# Designing a minibinder against a histidine-containing phosphotransfer protein

The target was a histidine-containing phosphotransfer protein from *Corchorus olitorius*, a member of a family that relays phosphoryl groups in plant signalling. The binder was a minibinder of 63 residues. All structures and all verdicts on binding here are computer predictions, and no experiment backs them.

Target sequence: MEEEGLVDHRLAKVHSMKENSGPFFFATTLSTFCHDSAETLRDLTQALGQIVINYKELEELCIKMRRAASCIGGCRMVNACHELWRAFQNRSSRERCVTALNTTKQEFLLLQEKMDTLVELEKRIITH

Starting binder sequence: PSFLDRAPYIFFRPLVRHLAREVKNGTITREEAIAEFDDMADFLPDEDRDYFRERLKDLLARQ

Predicted structure:
Amino acid sequence: MEEEGLVDHRLAKVHSMKENSGPFFFATTLSTFCHDSAETLRDLTQALGQIVINYKELEELCIKMRRAASCIGGCRMVNACHELWRAFQNRSSRERCVTALNTTKQEFLLLQEKMDTLVELEKRIITH
Amino acid sequence: PSFLDRAPYIFFRPLVRHLAREVKNGTITREEAIAEFDDMADFLPDEDRDYFRERLKDLLARQ
């Protein structure tokens, strides 16, 4: 139930682009997205733990992560990133920002699990 | 320089080339290619979207 709608039509388009971008395009793109998104979530966590919150820095990181998630069709994560960005834009309390960040982390973990599965399936196709 | 910094270029450069090839192959029309591009790129800042749309139009004109 909660795992429904994790991705949209953009993901299928990304997969089709390997016809012109090479056989490893899909797996590499998804793996790199997951790696860099995890790093960005750690950076956001650290930044929200600082005595002084730099909201502009947080907005920038969030915009970049949302944009990347949009490219691969991670539509639920895109929505979570949008709400997180709104919390930063509104200069919300640390508690509200952390709550929005935790929601984004939860959506990322669900998306990552799906991406990891798709990457493994893609690798089997390449090797067969 | 992470994937997140470069995501528009990683996706939209290959996308516009892919769409132009689909038009050349007769799979979709020019109008369909532009519509699909606009659908895929609706989240981009206007400057980035306009840049890639012009790239697509240029590729289509060379056919």
């Amino acid at each position: 139930m909660e795992e429904e709608g994790l991705v949209d039509h953009r993901l299928a388009k990304v997969h089709s682009m390997k016809e012109n971008s090479g056989p490893f395009f899909f797996a590499t793109t998804l793996s790199t997205f997951c790696h860099d998104s995890a790093e960005t979530l750690r950076d956001l966590t650290q930044a929200l733990g600082q005595i002084v919150i730099n909201y502009k820095e947080l907005e920038e990181l969030c915009i970049k992560m949302r944009r990347a998630a949009s490219c691969i069709g991670g539509c639920r994560m895109v929505n979570a990133c949008h709400e997180l960005w709104r919390a930063f834009q509104n200069r919300s309390s640390r508690e509200r920002c952390v709550t929005a960040l935790n929601t984004t982390k939860q959506e990322f973990l669900l998306l990552q699990e799906k991406m990891d599965t798709l990457v493994e399936l893609e690798k089997r196709i390449i090797t067969h | 320089p992470s994937f997140l910094d470069r995501a528009p270029y990683i996706f939209f450069r290959p996308l516009v080339r892919h769409l132009a090839r689909e038009v050349k192959n007769g799979t979709i029309t020019r109008e369909e290619a532009i519509a699909e591009f606009d659908d895929m790129a609706d989240f981009l800042p206007d400057e980035d979207r306009d840049y890639f749309r012009e790239r697509l139009k240029d590729l289509l004109a060379r056919q």

The starting design laid its first helix along a helical surface of the target. Near the start of that helix, binder F3 sat among target T29, T32, F33, D36 and A68, while L4 and D5 reached K64, D5 through a salt bridge. Further along, F11 met V14 and C71, L15 met K13 and M17, and H18 and R21 hydrogen-bonded to N20. The second helix and the loop after it covered another edge: E36 paired with K13, D39 with H9, and D42 with R10, while F43 lay against R67, S70 and C71. This design was the first incumbent, and each mutation below was made on the incumbent of its moment.

## Trial 1: P45G

P45 sat in the loop after the binder's second helix, where its ring rested against target R67. The mutation to glycine removed the side chain entirely.

The mutant was predicted to bind more tightly, so P45G was carried forward. G45 had no steady contact with the target, but nearby F43 now also reached R10. Glycine gives a backbone more freedom than proline does, and that may have let the loop settle better.

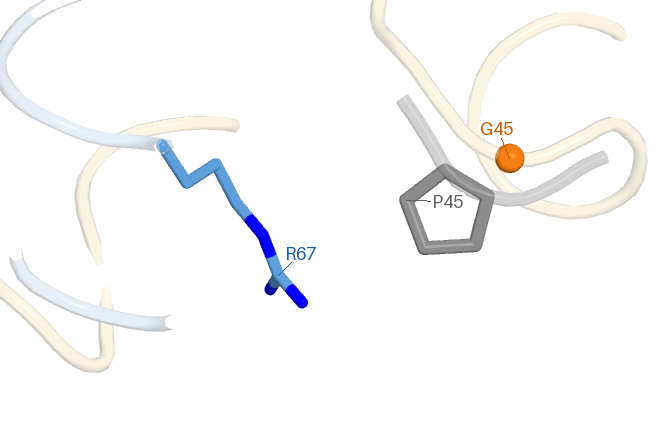
Close-up of P45G, with the old side chain in gray, the new one in orange and target residue R67 in blue. Here and below, any dashes link polar atoms that lie close in one sampled model; the text goes by what most predictions agree on, which may be fewer bonds.

## Trial 2: F12Y

F12, in the first helix, only grazed target C71. Tyrosine kept the aromatic ring and added a hydroxyl group.

This mutation was expected to reduce affinity, and the incumbent stayed. Y12 made fuller contact with C71, yet neighbouring F11 lost T29 and I72, and L15 lost K13. The extra polar group was probably a poor fit for this position.

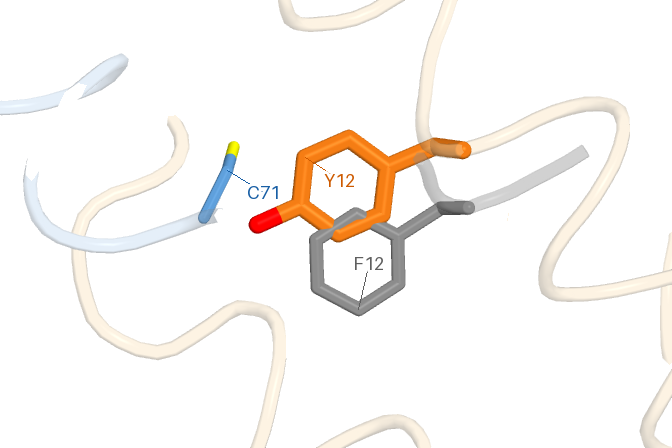
Close-up of F12Y, with target residue C71.

## Trial 3: A7M

A7, on the first helix, was a small residue resting on target A68. Methionine put a long, flexible, nonpolar side chain in its place.

Modelled binding became weaker, and A7 was retained. M7 still touched A68 and added C71, but F3 lost F33, P8 lost R67 and F11 lost T29. The likely reason is bulk: the longer side chain seems to have gained its contact at its neighbours' expense.

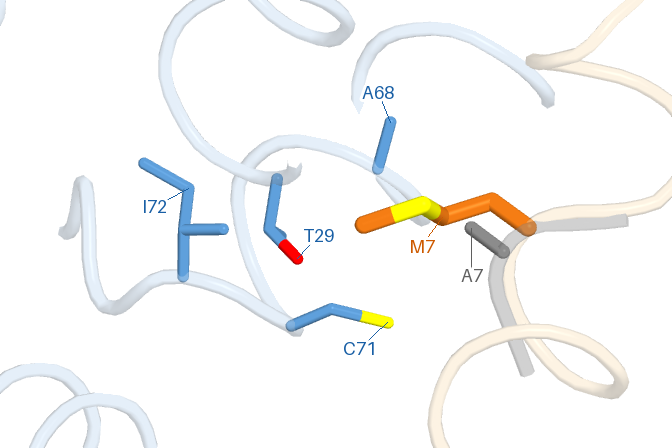
Close-up of A7M, with target residues T29, A68, C71 and I72.

## Trial 4: M40Q

M40, on the second helix, lay against target R10 and K13, and its backbone hydrogen-bonded to R10. Glutamine is similar in length but carries a polar amide.

The mutant was predicted to bind much more weakly, so the incumbent was unchanged. Q40 barely met K13 and lost R10 altogether, including the backbone hydrogen bond. L15 also let go of K13 and M17. Methionine's nonpolar side chain probably suited the spot better, lying along the carbon-rich stretches of R10 and K13.

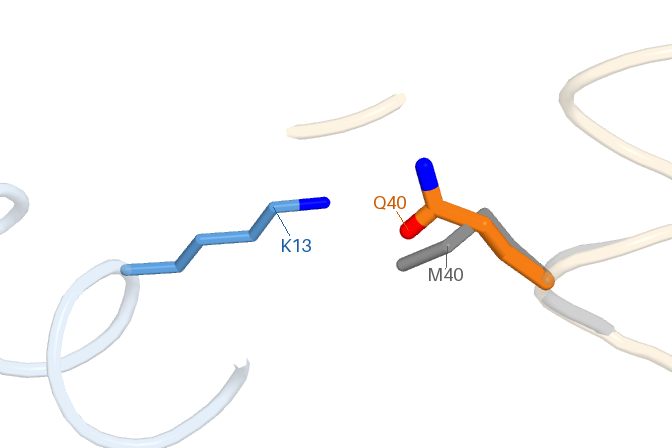
Close-up of M40Q, with the old binder laid onto the new pose and target residue K13 drawn.

## Trial 5: E36N

E36, on the second helix, formed a salt bridge with target K13. Asparagine is shorter and uncharged.

Predicted affinity was essentially unchanged, and the mutation was not adopted. N36 only brushed K13, so the salt bridge was gone at no visible cost. In this model, that charge pair apparently contributed little.

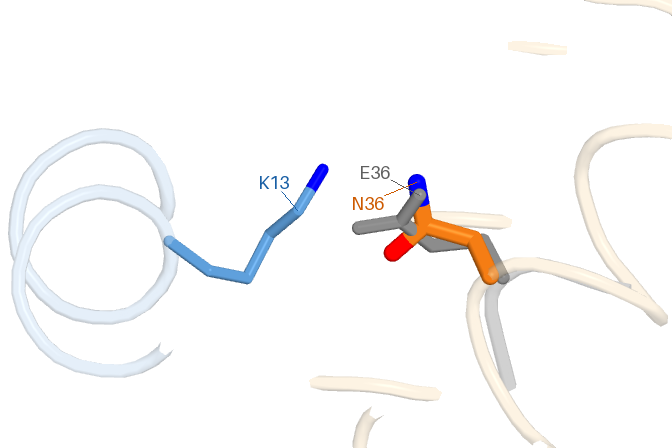
Close-up of E36N, with target residue K13.

## Trial 6: D42W

D42, in the loop beyond the second helix, held target R10 through a salt bridge. Tryptophan replaced a small acid with a large aromatic side chain.

A large loss of affinity was expected, and D42 was kept. The prediction no longer placed the binder with confidence, so the new residue's contacts cannot be read reliably. Tryptophan's size, together with the lost negative charge beside R10, may be to blame.

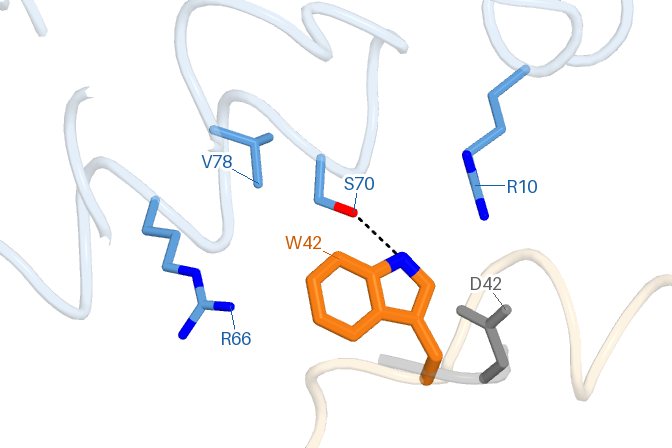
Close-up of D42W, with target residues R10, R66, S70 and V78.

## Trial 7: F43N

F43, in the same loop, spread its ring over target R10, R67, S70 and C71. Asparagine is smaller and polar.

The mutant was predicted to bind more weakly, and F43 remained. N43 hydrogen-bonded to S70 through its side chain and to R67 through its backbone, but it no longer met R10 or C71. The D42 salt bridge with R10 disappeared too. The new hydrogen bonds probably did not make up for the lost nonpolar surface.

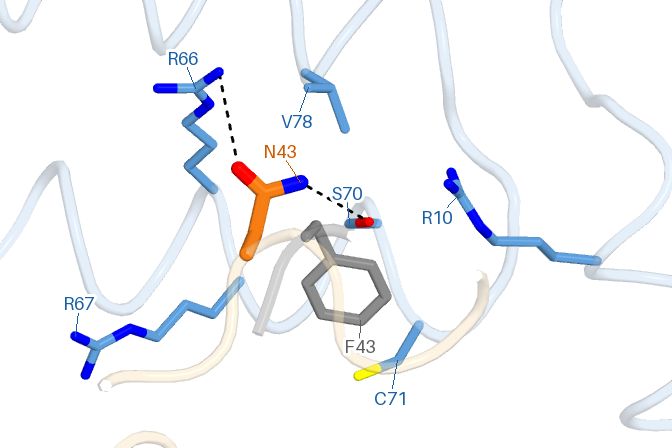
Close-up of F43N, with target residues R10, R66, R67, S70, C71 and V78.

## Trial 8: F43Y

The same phenylalanine, still touching target R10, R67, S70 and C71, was next changed to tyrosine. The ring stayed and a hydroxyl was added.

Here the expected drop in affinity was large, and the incumbent held. Y43 touched S70 and V78, having given up R10, R67 and C71. Like asparagine, tyrosine lost the contacts with R10 and C71. The added hydroxyl may be unwelcome where the plain ring had fitted.

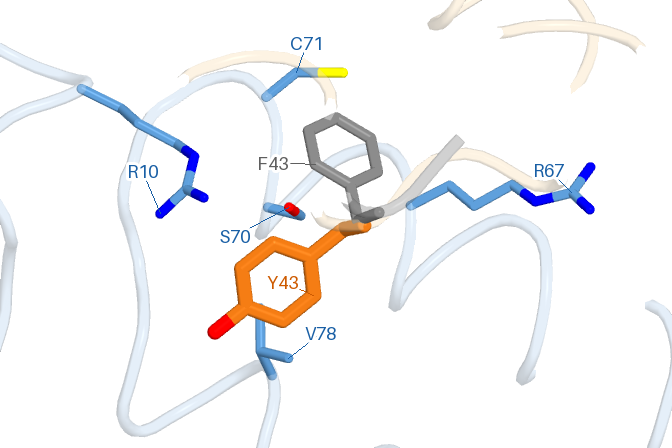
Close-up of F43Y, with target residues R10, R67, S70, C71 and V78.

## Trial 9: F11V

F11, near the middle of the first helix, touched target V14, T29, C71 and I72. Valine is also nonpolar but much smaller, and it has no ring.

This mutation was predicted to bind far more tightly, and it joined P45G in the incumbent. V11 itself touched only C71. Elsewhere, F3 regained A68 and the backbone of L4 hydrogen-bonded to R67, while F43 lost R67. The contact list alone does not account for so large a gain, though the smaller side chain may have eased crowding beneath the helix.

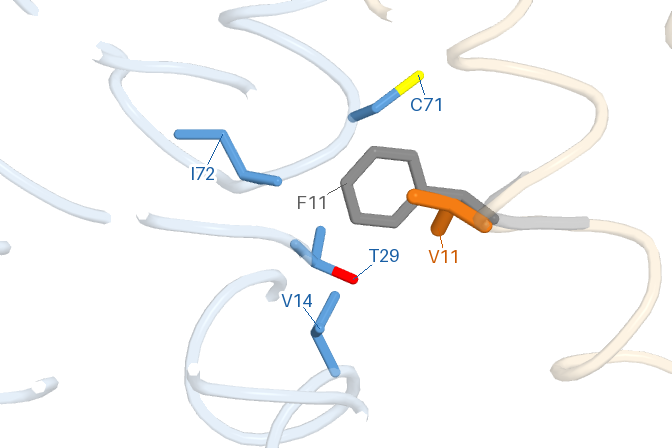
Close-up of F11V, with target residues V14, T29, C71 and I72.

## Trial 10: R6P

R6, early in the first helix, had no steady contact with the target. Proline is rigid and lacks the backbone N–H that other residues offer for hydrogen bonding.

Binding was predicted to be much weaker, so R6 stayed. P6 did not touch the target either, but next to it L4 lost M65 and its backbone hydrogen bond to R67. The effect was probably indirect, with proline's rigidity disturbing the backbone that positions L4.

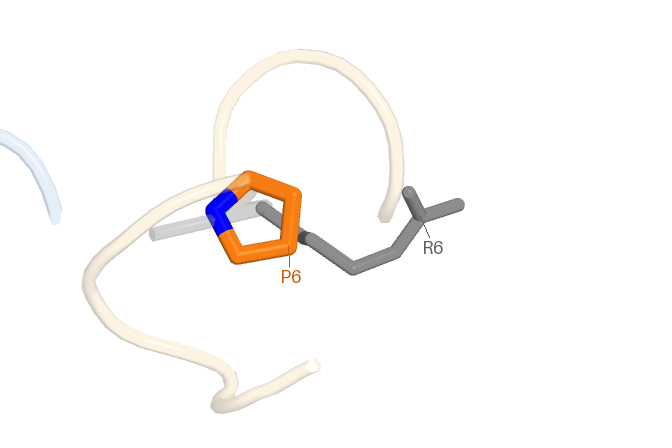
Close-up of R6P, where no target residue is close enough to be drawn.

## Trial 11: F3N

F3, near the start of the first helix, packed among target T29, T32, F33, D36 and A68, and its backbone hydrogen-bonded to D36. Asparagine offered a small polar side chain instead.

The computed affinity hardly moved, and F3 was retained. N3 barely reached D36, and the hydrogen bonds from L4 to R67 and from R21 to N20 were lost as well. The contacts do not explain why losing so much cost so little.

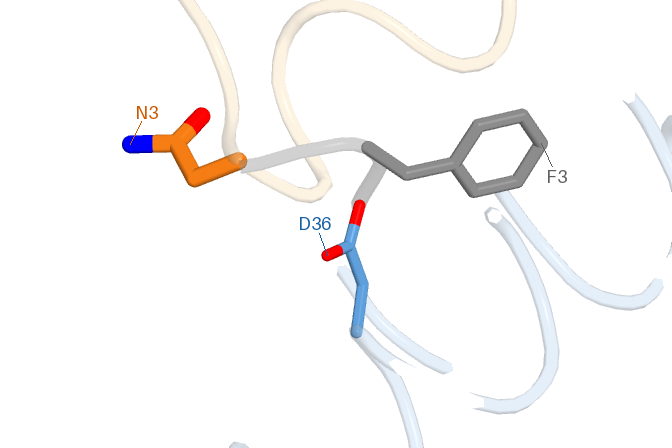
Close-up of F3N, with the old binder laid onto the new pose and target residue D36 drawn.

## Trial 12: P8A

P8, on the first helix, lay against target R67 and C71. Alanine is smaller and leaves the backbone less constrained.

The mutation was expected to reduce affinity strongly, and it was rejected. A8 only grazed C71 and missed R67, and L4 lost its backbone hydrogen bond to R67. Alanine was probably too small to fill proline's place.

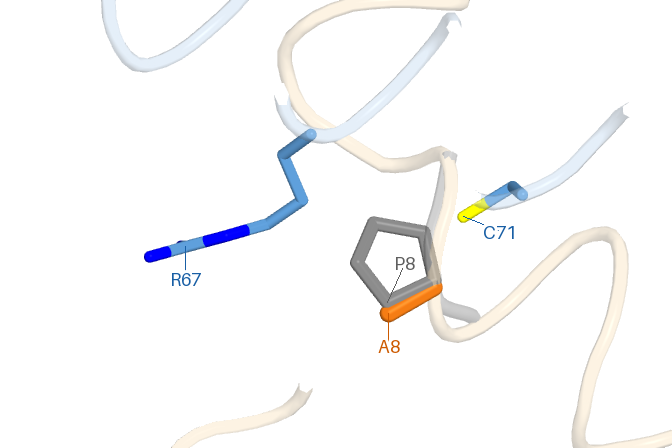
Close-up of P8A, with target residues R67 and C71.

## Trial 13: H18Y

H18, in the later part of the first helix, touched target M17 and hydrogen-bonded to N20. Tyrosine brought a larger aromatic ring with a hydroxyl.

No real change in binding was predicted, and the incumbent kept its histidine. Y18 lay against K13, S16 and M17 but lost the hydrogen bond to N20, and P14 came away from M17. The wider contact of the larger ring may simply have offset those losses.

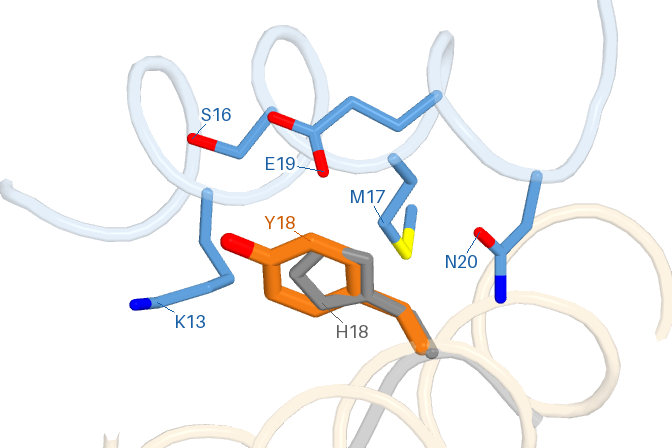
Close-up of H18Y, with target residues K13, S16, M17, E19 and N20.

## Trial 14: F12S

F12, still only grazing target C71, was now changed to serine, which is small and polar.

The result was a much weaker predicted binder, and F12 stayed. S12 had no steady contact with the target. Hydrogen bonds from L4 to R67, H18 to N20 and M40 to R10 vanished, although E22 gained a salt bridge with K13. Because F12 touched the target so little, its nonpolar bulk may matter mainly for holding the binder in shape.

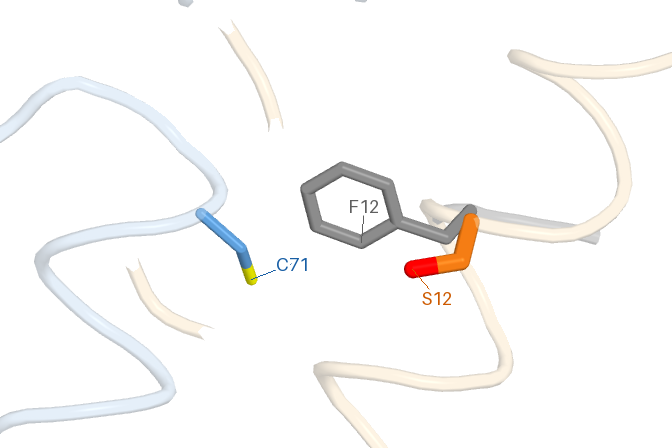
Close-up of F12S, with target residue C71.

## Trial 15: D42S

D42 again held target R10 by a salt bridge. Serine is small like aspartate, but neutral.

Predicted binding stayed level, so the incumbent was left as it was. S42 hydrogen-bonded to R10. That polar contact probably stood in for the salt bridge, which suggests that a full negative charge is not essential here.

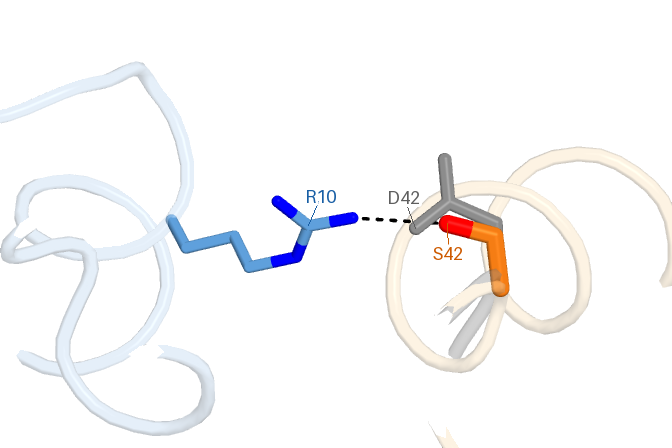
Close-up of D42S, with target residue R10.

## Trial 16: E36Y

E36, on the second helix, paired with target K13 as before. Tyrosine exchanged the acid for a bulky aromatic side chain.

Affinity was expected to fall sharply, and E36 was kept. The binder could no longer be placed confidently, so the new contacts say little. Since N36 had lost the charge without harm, tyrosine's bulk is the likelier problem.

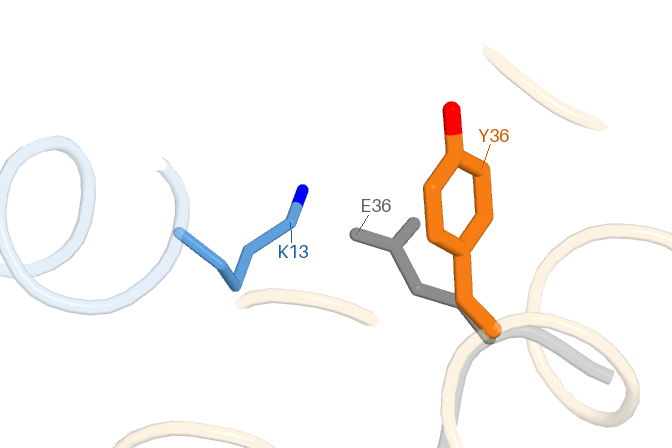
Close-up of E36Y, with target residue K13.

## Trial 17: D39L

D39, on the second helix, touched target H9 and hydrogen-bonded to it, while its backbone hydrogen-bonded to R10. Leucine is nonpolar and cannot make a side-chain hydrogen bond.

The mutant was predicted to bind about as well as the incumbent, which was kept. L39 still lay against H9, and its backbone hydrogen-bonded to both H9 and R10. Those backbone bonds may have compensated for the lost side-chain one.

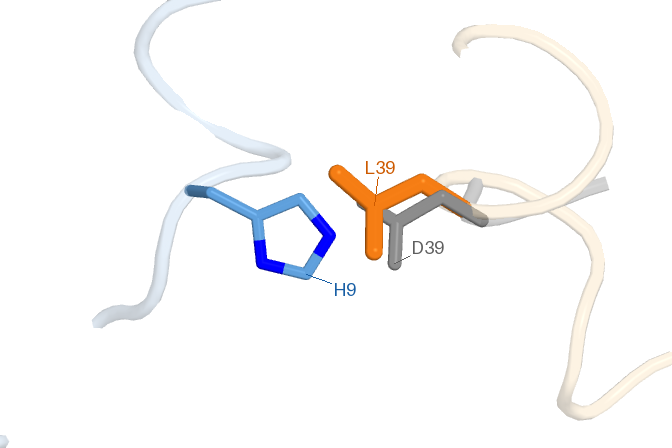
Close-up of D39L, with target residue H9.

## Trial 18: L4V

L4, near the start of the first helix, touched target D36, T40, K64 and M65, with a backbone hydrogen bond to R67. Valine is slightly smaller but equally nonpolar.

Modelled affinity was much the same, and L4 remained. V4 kept D36 and K64 but lost T40, M65 and the backbone bond, while F43 regained R67. The similar nonpolar character of the two residues may explain the tolerance.

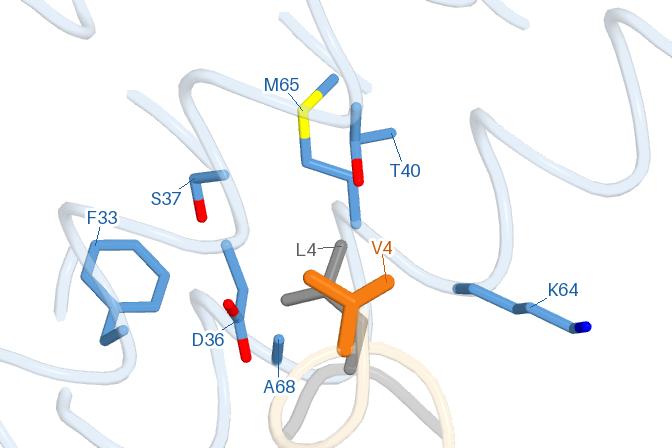
Close-up of L4V, with target residues F33, D36, S37, T40, K64, M65 and A68.

## Trial 19: D5E

D5, beside L4, formed a salt bridge with target K64. Glutamate carries the same charge on a longer side chain.

Nothing in the prediction separated the two designs appreciably, and D5 was kept. E5 preserved the salt bridge, though L4 lost its backbone hydrogen bond to R67. Keeping the negative charge opposite K64 probably kept the balance.

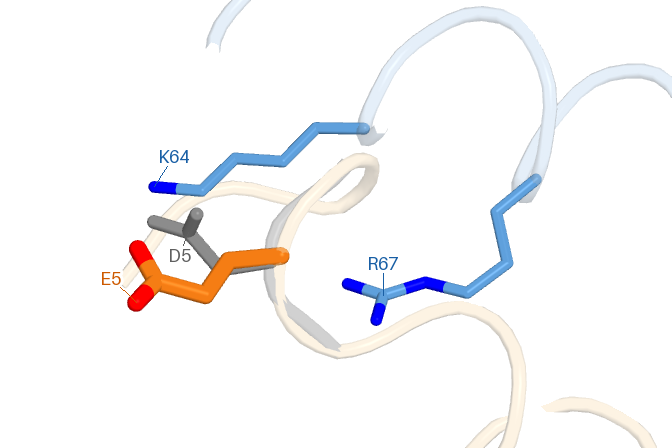
Close-up of D5E, with target residues K64 and R67.

## The best design

The overall best was the starting design with P45G and F11V, predicted to bind far more tightly than the start, with a confidently placed interface.

Final binder sequence: PSFLDRAPYIVFRPLVRHLAREVKNGTITREEAIAEFDDMADFLGDEDRDYFRERLKDLLARQ

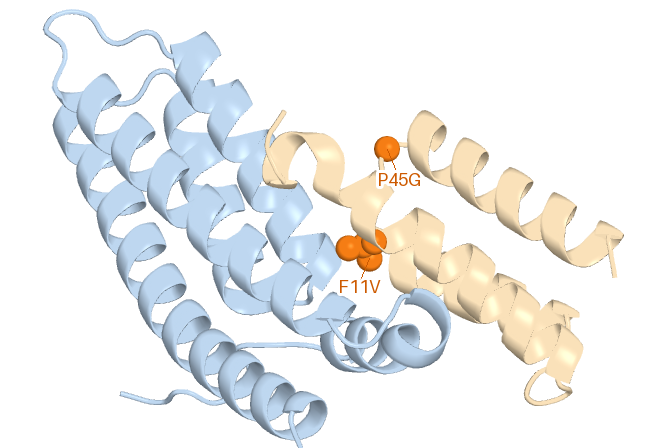
The whole final complex, with the target in pale blue, the binder in pale orange and the side chains that differ from the start shown as orange spheres.

## What this target wants from a binder

The predictions favor a first helix that fits closely without crowding the target. Position 11 did best with compact, nonpolar valine against C71, and position 7 preferred small alanine to methionine. Position 8 favored proline, beside R67 and C71, over alanine. Position 12 needed phenylalanine: tyrosine and serine both did worse, even though the residue scarcely touches the target. Proline is best avoided at position 6.

On the other edge, M40 should stay nonpolar against R10 and K13, since glutamine was costly. F43 should remain a plain aromatic ring near R10, S70 and C71, as neither asparagine nor tyrosine replaced it. Position 45 favored glycine over proline.

Polar positions were more forgiving. Facing R10, position 42 accepted aspartate or serine but not tryptophan. Facing K13, position 36 accepted glutamate or asparagine but not tyrosine. Position 5 worked with either acid opposite K64, position 18 with histidine or tyrosine near M17, and position 39 with aspartate or leucine beside H9.

Contact counting alone is a poor guide here. F3 had many contacts but could become asparagine with little predicted change, and L4 could become valine. The predictions favor protecting F12, M40, F43 and P8 first, keeping bulky aromatics away from positions 36 and 42, and experimenting at the tolerant positions.